The target is a regulatory protein from Streptosporangiaceae: MRTIPIPVDVSMLRISCAKAPRPRLVSKETGEIKRDRDGNPIYEVTLLVEDEAGRMELVKVYVTPEPQIAPGDEVVPVGLAASIWEQAGRWGIAYRARSIIPAGSAGAGVG

The starting nanobody, numbered sequentially along its chain, is: EVQLLESGGGEVQPGGSLRLSCAASGFTFSSYMMSWYRQAPGKQREWVSVILDQGFTFYAESVKGRFTISRDNAKNTLYLQMSSLRAEDTAVYYCAKIKGVLGLPFGGPPHYWGQGTLVTVKP

In silico complex, binder last:
């Protein structure tokens, strides 16, 4: 079971790439890569998220296509959304973004 | 059972330095991200720094350039080297084991905390 995606407002957050993008796997044993409906590899990224109250969270985010970011980069996840899922007595939160771009790039585009 | 024991706190003059240690037991230390948090009197606990299991480090803006997080996986020990200390750094400092990452099957990490060690920067 999975809830509808809830948009996440990132405007008050400082976000950095914590771990490099890597393909999401269907199976660690086979190395098979999970793909979207169009056949594109789905990537996962670990982001470090800091708010104005001094709280920090490490957040795994799924994105297609592969974002061009590296650990330590400040980044902007575009179209970030969260949904809650539950299956067989387990539950979690799934985060997805349409893209993740370097903050300098996003700032230049805005400004 | 996870146990985290902080030490190294004390009184220090502004501009001074201290090194905090956190002795960890009850889990495979090298497999976990470890973090420091602090809580000043009357304030919410705030994040200070994190070191990933691969060794990459991140810092809150307020301490960047002044504090250094490190770990010794052979000794199951986390460190925080603090320098250029200021009055606003006065707080109880907590070692934290980061249980997981949000977006994992269990919805995100509860942190495991130590008892804390007090750092007082004199006015």
């Amino acid at each position: 079971m999975r809830t509808i995606p809830i948009p996440v407002d990132v405007s008050m957050l400082r976000i950095s790439c914590a771990k490099a993008p890597r393909p999401r796997l269907v199976s660690k044993e086979t190395g098979e890569i999970k793909r979207d409906r169009d056949g594109n590899p789905i990537y996962e990224v670990t982001l470090l998220v800091e708010d104005e109250a001094g709280r920090m969270e490490l957040v795994k985010v799924y994105v297609t296509p592969e974002p061009q970011i590296a650990p330590g980069d400040e980044v902007v996840p575009v179209g970030l959304a969260a949904s809650i899922w539950e299956q067989a007595g387990r539950w979690g939160i799934a985060y997805r973004a349409r893209s993740i771009i370097p903050a300098g790039s996003a700032g230049a585009g805005v400004g | 059972e996870v146990q985290l024991l902080e030490s190294g706190g004390g009184e220090v003059q502004p501009g001074g330095s201290l090194r905090l240690s956190c002795a960890a037991s009850g889990f495979t230390f090298s497999s976990y991200m470890m973090s420091w948090y602090r809580q000043a009197p009357g304030k919410q606990r705030e994040w200070v720094s994190v070191i990933l299991d691969q060794g990459f480090t991140f810092y809150a803006e307020s301490v960047k350039g002044r504090f250094t997080i490190s770990r010794d996986n052979a000794k199951n020990t986390l460190y925080l080297q603090m320098s250029s200390l200021r009055a606003e750094d006065t707080a109880v400092y907590y070692c934290a084991k980061i249980k997981g990452v949000l977006g994992l099957p269990f919805g995100g990490p509860p942190h495991y905390w130590g008892q804390g060690t007090l750092v007082t920067v004199k006015p």

Every structure and binding outcome described here is a computational prediction rather than a measurement.

The first design makes the change Phe58Tyr in the binder's CDR2, where the phenylalanine rests against target Ser16, Ala18, Leu48 and Gly72. Were the binder to take on this change, the predicted result would be a large loss of binding. The variant cannot be placed reliably on the target. Tyrosine adds only a hydroxyl, so the site probably lacks either the room or a hydrogen-bond partner for it. The starting sequence remains the parent, the best design so far and the one on which the next change is made.

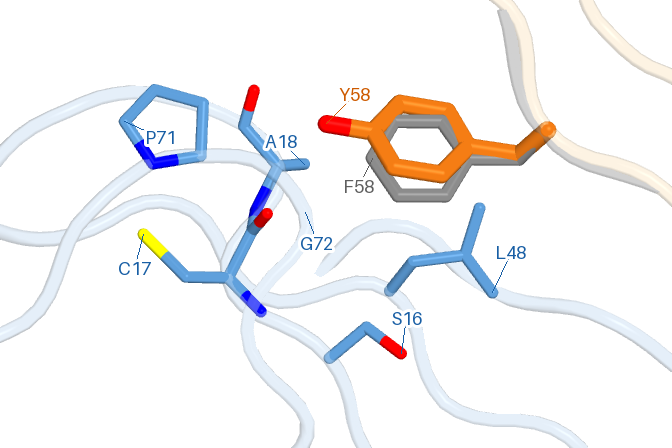
Phe58Tyr laid onto the parent's pose, with the old side chain gray, the new one orange, and target residues including Ser16, Ala18, Leu48 and Gly72 blue. Throughout, dashed lines are the polar contacts of just the one model drawn; the text goes by what most predictions agree on, which may be fewer bonds.

Leu104Ser replaces a CDR3 leucine that only grazes target Lys60, Trp91, Gly92 and Ile93. Carrying this change, the binder is improved in predicted binding relative to the parent. Ser104 keeps a faint contact with Lys60, and binder Phe106 now leans on target Arg90. A small polar residue may suit a position where leucine buries little of its greasy surface. This design becomes the parent.

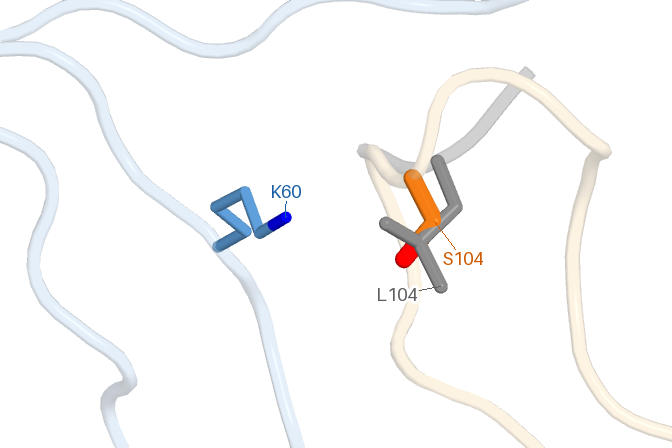
Leu104Ser beside target Lys60.

In CDR1, Met33Asn exchanges a methionine lying against target Leu58 for a shorter, polar residue. Our model estimates that binding stays about the same. Asn33 only just reaches Leu58, which suggests that the methionine's closer contact contributes little. The parent keeps Met33.

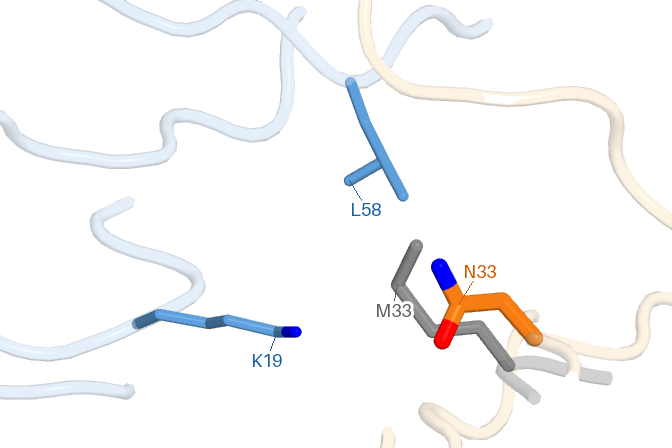
Met33Asn with target Lys19 and Leu58.

Phe56Arg alters a CDR2 residue whose ring covers Pro71 and Gly72 in a target loop. With arginine here, the expected result would be a severe loss of binding. No dependable bound arrangement emerges. Proline and glycine offer a surface that suits a flat aromatic ring, and a flexible, charged side chain is probably a poor substitute. The change is dropped.

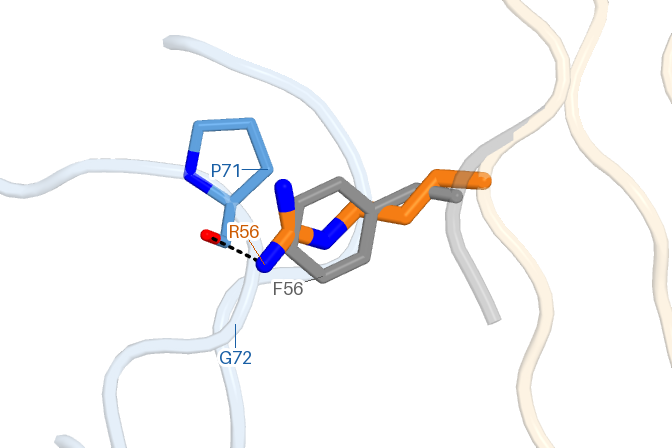
Phe56Arg with target Pro71 and Gly72.

Gly103Ala adds a methyl group in CDR3, where the glycine lightly brushes target Lys60, Tyr62, Ile93 and Tyr95. Carrying it, the binder is impaired in modelled binding compared with the parent. Ala103 makes no lasting contact, and neighbouring Leu102 loses its packing against target Val59 and its backbone hydrogen bond with target Lys60. Binder Tyr59 gains a backbone hydrogen bond to target Arg14, and binder Pro105 meets target Trp91, but these evidently do not compensate. Glycine's small size or backbone freedom may let the loop lie along the target strand, and the parent retains it.

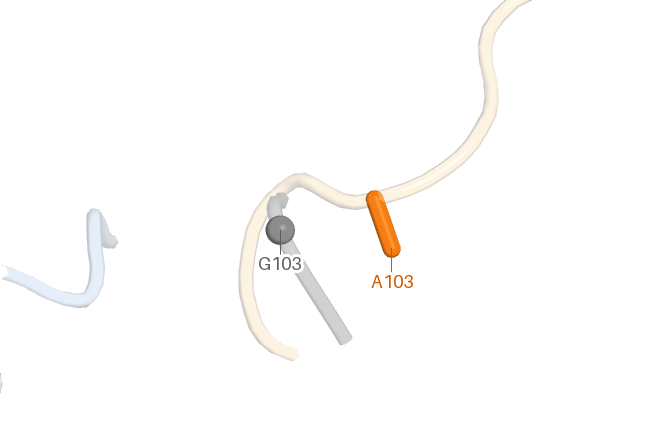
Gly103Ala, with the parent laid onto the new pose and no target residue close enough to draw.

The next design pairs Gly103Gln with Pro109Leu, replacing the same glycine and a CDR3 proline that skims target Glu57. The model estimates that the pair diminishes binding. Gln103 settles against target Lys60, while Leu109 finds no steady partner. Binder Val101 loses its contact with Lys60, and Leu102 again gives up its Val59 packing and its backbone bond to Lys60. The resemblance to Gly103Ala points toward the missing glycine, although the effect of Pro109Leu cannot be separated. Neither change is kept.

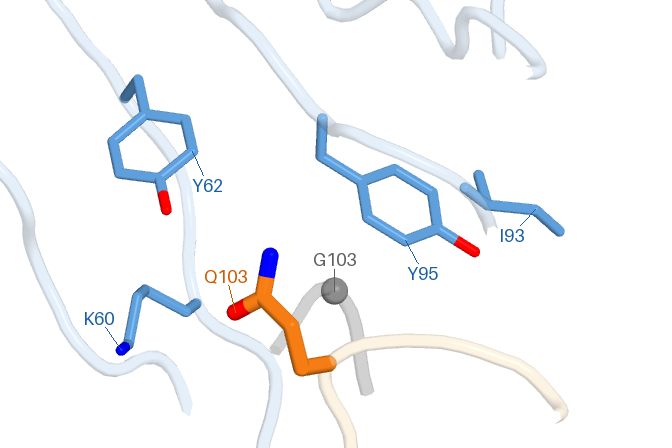
Gly103Gln with target Lys60, Tyr62, Ile93 and Tyr95.

Gln54Asp places a negative charge in CDR2, where the glutamine makes only glancing contact with target Lys19. Were the binder to adopt it, the computed result would be an improvement in binding. Asp54 has no persistent contact with the target, so direct contacts do not explain the gain. One possibility is longer-range attraction to Lys19, which already forms a salt bridge with binder Asp53. The parent now carries Gln54Asp along with Leu104Ser.

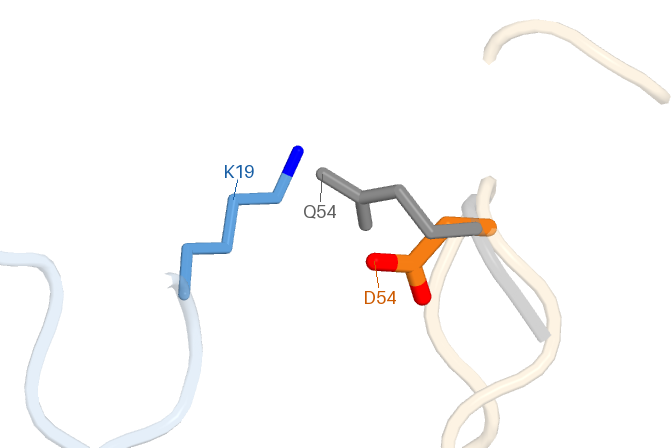
Gln54Asp with target Lys19.

Met33Asn is tried on this new parent, in which the methionine touches target Lys19 as well as Leu58. With asparagine in place, the binder is essentially unchanged in predicted binding. Asn33 packs against Leu58 alone. The position seems to tolerate a shorter, polar side chain without benefiting from it, and Met33 stays.

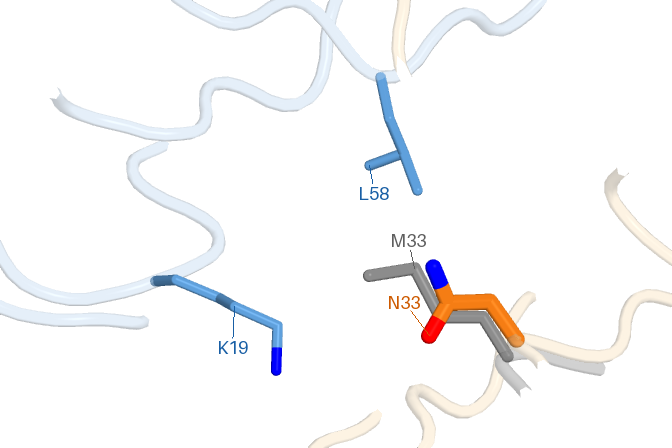
Met33Asn near target Lys19 and Leu58.

Leu102Arg changes a CDR3 residue that lies against target Glu57 and Val59 while its backbone hydrogen-bonds to the backbone of target Leu58 and Lys60. Our model estimates that the change sharply diminishes binding. Yet Arg102 preserves those backbone bonds, forms a salt bridge with Glu57, and packs against Val59 and target Tyr95. These contacts do not account for the loss, a reminder that an attractive new interaction does not guarantee a better design. The parent keeps leucine.

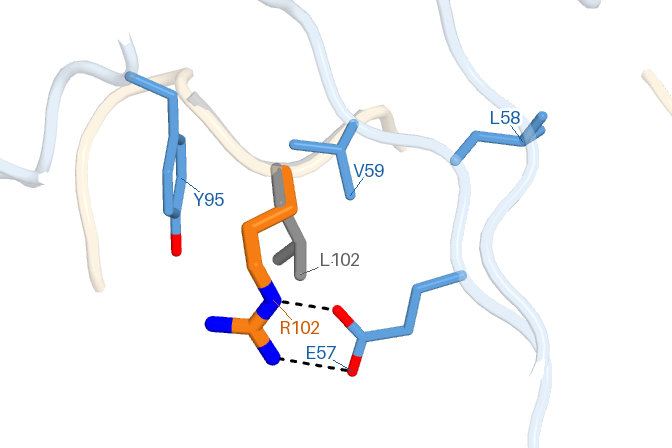
Leu102Arg among target Glu57, Leu58, Val59 and Tyr95.

Val50Leu lengthens a CDR2 side chain that sits against target Met56. If the binder took on this change, the expected result would be little difference in binding. Leu50 meets target Leu58 instead, and binder Leu52 loses its contact with target Ala18. The larger residue appears to rearrange the hydrophobic packing with no net benefit, and it is not carried forward.

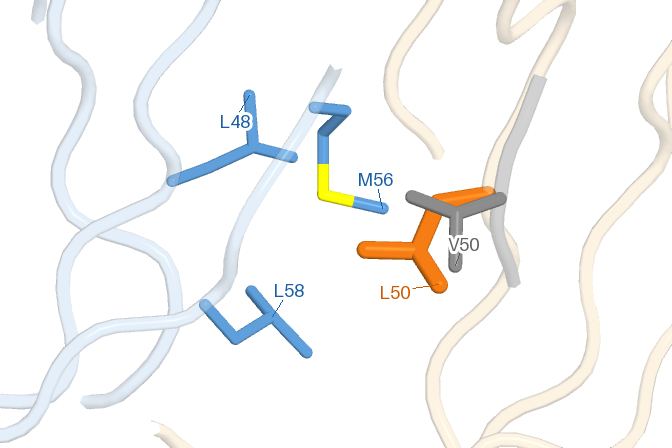
Val50Leu with target Leu48, Met56 and Leu58.

Val101Tyr introduces an aromatic ring in CDR3, where the valine nestles against target Leu58, Val59 and Lys60. Carrying tyrosine, the binder is weaker than the parent in predicted binding. Tyr101 keeps those contacts and reaches target Thr46. In addition, binder Gly103 gains a backbone hydrogen bond with target Ile93, and binder Pro105 rests on target Trp85. However, the backbone bond between binder Leu102 and target Lys60 disappears. The bulky ring may shift the loop out of its favored alignment with the strand, at a cost that the added contacts do not repay. Val101 is retained.

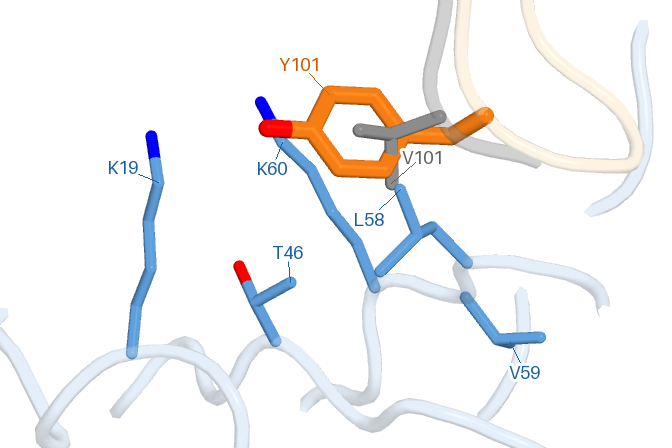
Val101Tyr with target Lys19, Thr46, Leu58, Val59 and Lys60.

Phe56Tyr adds a hydroxyl to the CDR2 ring that covers target Pro71 and Gly72. The model estimates that this leaves binding roughly as it is. Tyr56 maintains the packing and adds a hydrogen bond to the backbone of Pro71. Set beside Phe56Arg, this suggests that the ring is what matters, while the new bond may merely replace one with water. The parent is unchanged.

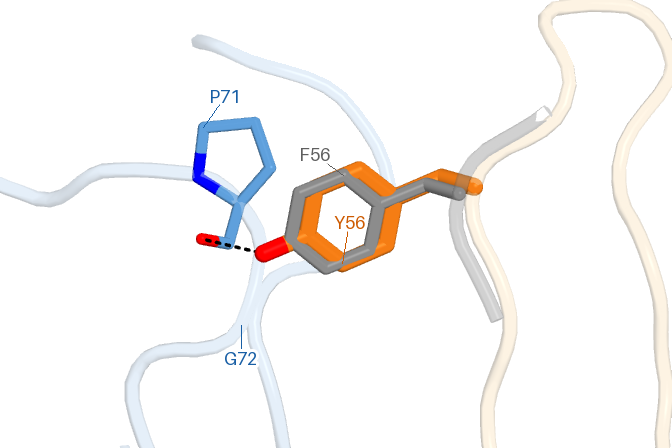
Phe56Tyr beside target Pro71 and Gly72.

Phe106Gly and Pro109Gly together replace two CDR3 residues, neither of which is in steady contact with the target in the current parent. Were the binder to take on both, the predicted result would be better binding. The glycines make no lasting contacts either, but binder Ser104 now hydrogen-bonds to target Lys60. A more flexible loop may let the serine reach the lysine, though neither change can be credited alone. Both pass into the new parent.

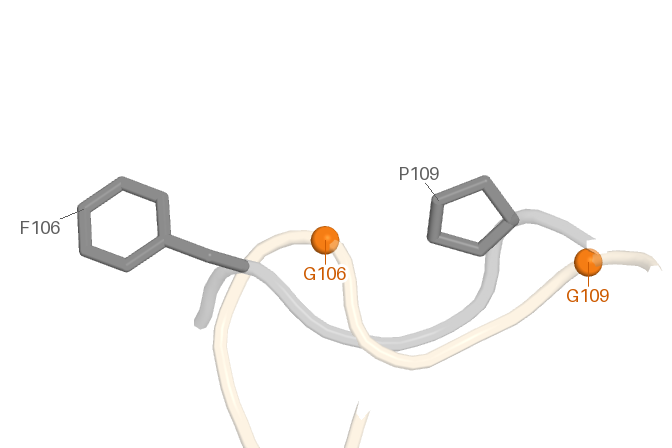
Phe106Gly and Pro109Gly, with no target residue near enough to be drawn.

Val101Thr swaps a methyl group for a hydroxyl on the valine that contacts target Leu58, Val59 and Lys60. Carrying this change, the binder is greatly impaired in computed binding relative to the parent. Thr101 holds on to Leu58 only, and target Lys60 loses its hydrogen bonds with binder Ser104 and with the backbone of binder Leu102. Because threonine is close to valine in shape, polarity is the likely problem. Taken with Val101Tyr, this implies that the position needs a residue both compact and nonpolar, and valine stays.

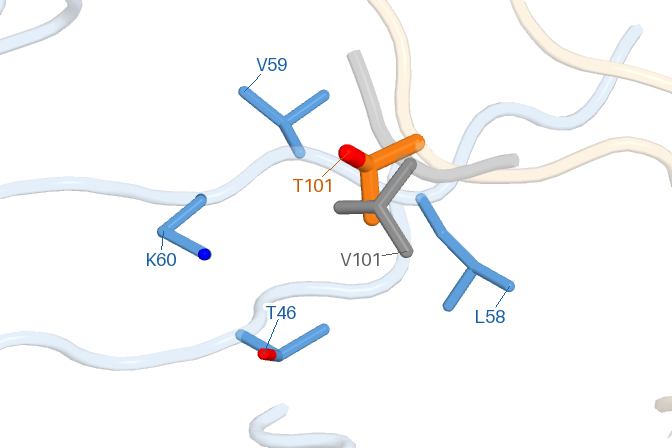
Val101Thr with target Thr46, Leu58, Val59 and Lys60.

Leu102Val shortens the residue that touches target Glu57 and Val59 and pairs its backbone with target Leu58 and Lys60. Our model estimates that binding hardly changes. Val102 no longer packs against Glu57, but it keeps Val59 and the backbone bonds, while binder Val101 gains contact with target Thr46. The backbone pairing may matter more here than the full reach of leucine. The change is not adopted.

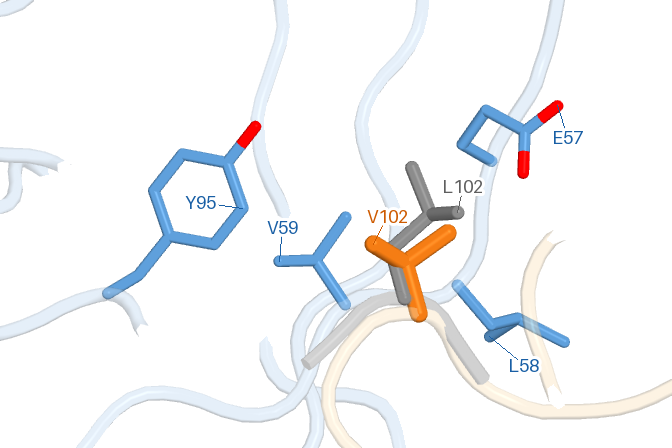
Leu102Val with target Glu57, Leu58, Val59 and Tyr95.

Leu102Arg is next made on the parent with glycines at 106 and 109, where the leucine has those same contacts with target Glu57 through Lys60. Were this binder to take on arginine, the expected result would be about the same binding. Arg102 again keeps the backbone bonds and forms a salt bridge with Glu57, and it packs against target Glu57, Val59 and Tyr95. The contacts are too similar to explain why this change fares so much worse on the earlier parent. Perhaps the more flexible loop accommodates arginine more easily; in any case, a result on one parent need not transfer to another. Leu102 remains.

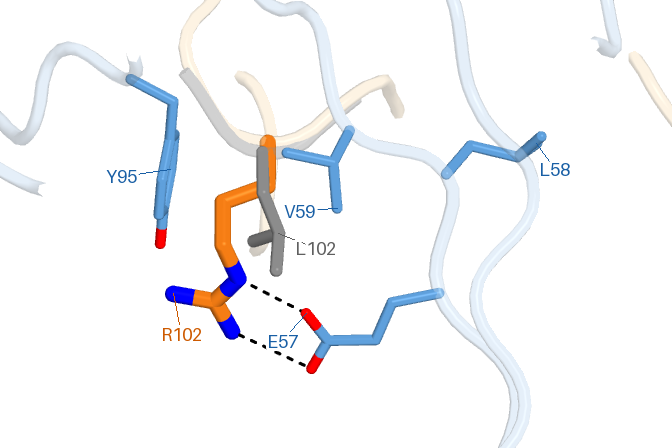
Leu102Arg alongside target Glu57, Leu58, Val59 and Tyr95.

Phe56Gln and Gly103Pro together replace the CDR2 ring over target Pro71 and Gly72 and the CDR3 glycine that brushes target Lys60, Tyr62, Ile93 and Tyr95. Carrying both, the binder falls far below the parent in predicted binding. The model finds no trustworthy placement for it. Removing the aromatic ring and stiffening the loop are each plausible causes, given the earlier designs, but their shares cannot be told apart. Both changes are discarded.

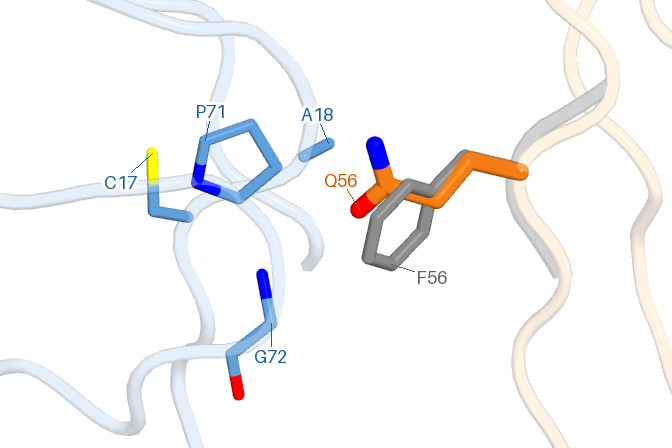
Phe56Gln laid onto the parent's pose, with target Cys17, Ala18, Pro71 and Gly72.

The best design overall carries Gln54Asp, Leu104Ser, Phe106Gly and Pro109Gly. It is predicted to bind far better than the starting nanobody, and its interface is modelled with confidence.

Its sequence is: EVQLLESGGGEVQPGGSLRLSCAASGFTFSSYMMSWYRQAPGKQREWVSVILDDGFTFYAESVKGRFTISRDNAKNTLYLQMSSLRAEDTAVYYCAKIKGVLGSPGGGGPHYWGQGTLVTVKP

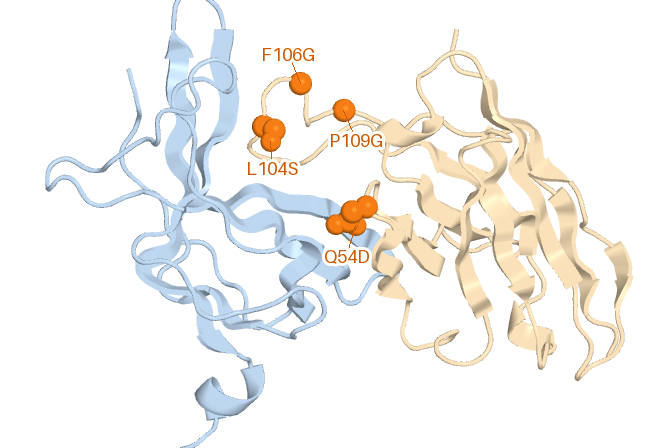
The whole final complex, with the target pale blue, the binder pale orange, and the side chains that differ from the start shown as orange spheres.

Against this target, the predictions favor a CDR3 that pairs its backbone, through binder position 102, with the target strand at Leu58 and Lys60. Every design seen to lose the backbone bond to Lys60 is predicted to bind less well. The pairing appears best supported by compact, nonpolar Val101 and by Gly103. Position 102 accepts leucine or valine, whereas tolerance of arginine depends on the rest of the loop. Further along, the predictions prefer small, polar Ser104, which can hydrogen-bond to Lys60, and the pair of glycines at 106 and 109.

In CDR2, they favor an aromatic ring at 56 over target Pro71 and Gly72, phenylalanine at 58 against target Ser16, Ala18, Leu48 and Gly72, and aspartate at 54, next to the salt bridge from binder Asp53 to target Lys19. Binder positions 33 and 50 tolerate the changes tried. The framework also takes part in the modelled interface, although these positions are untested: binder Trp47 lies against target Leu48, Glu50 and Met56 and pairs its backbone with target Gly54, while binder Glu61 forms a salt bridge with target Arg14. The predictions argue against adding a hydroxyl at binder position 58, removing the ring at 56, putting a bulky or polar residue at 101, or adding a side chain at 103.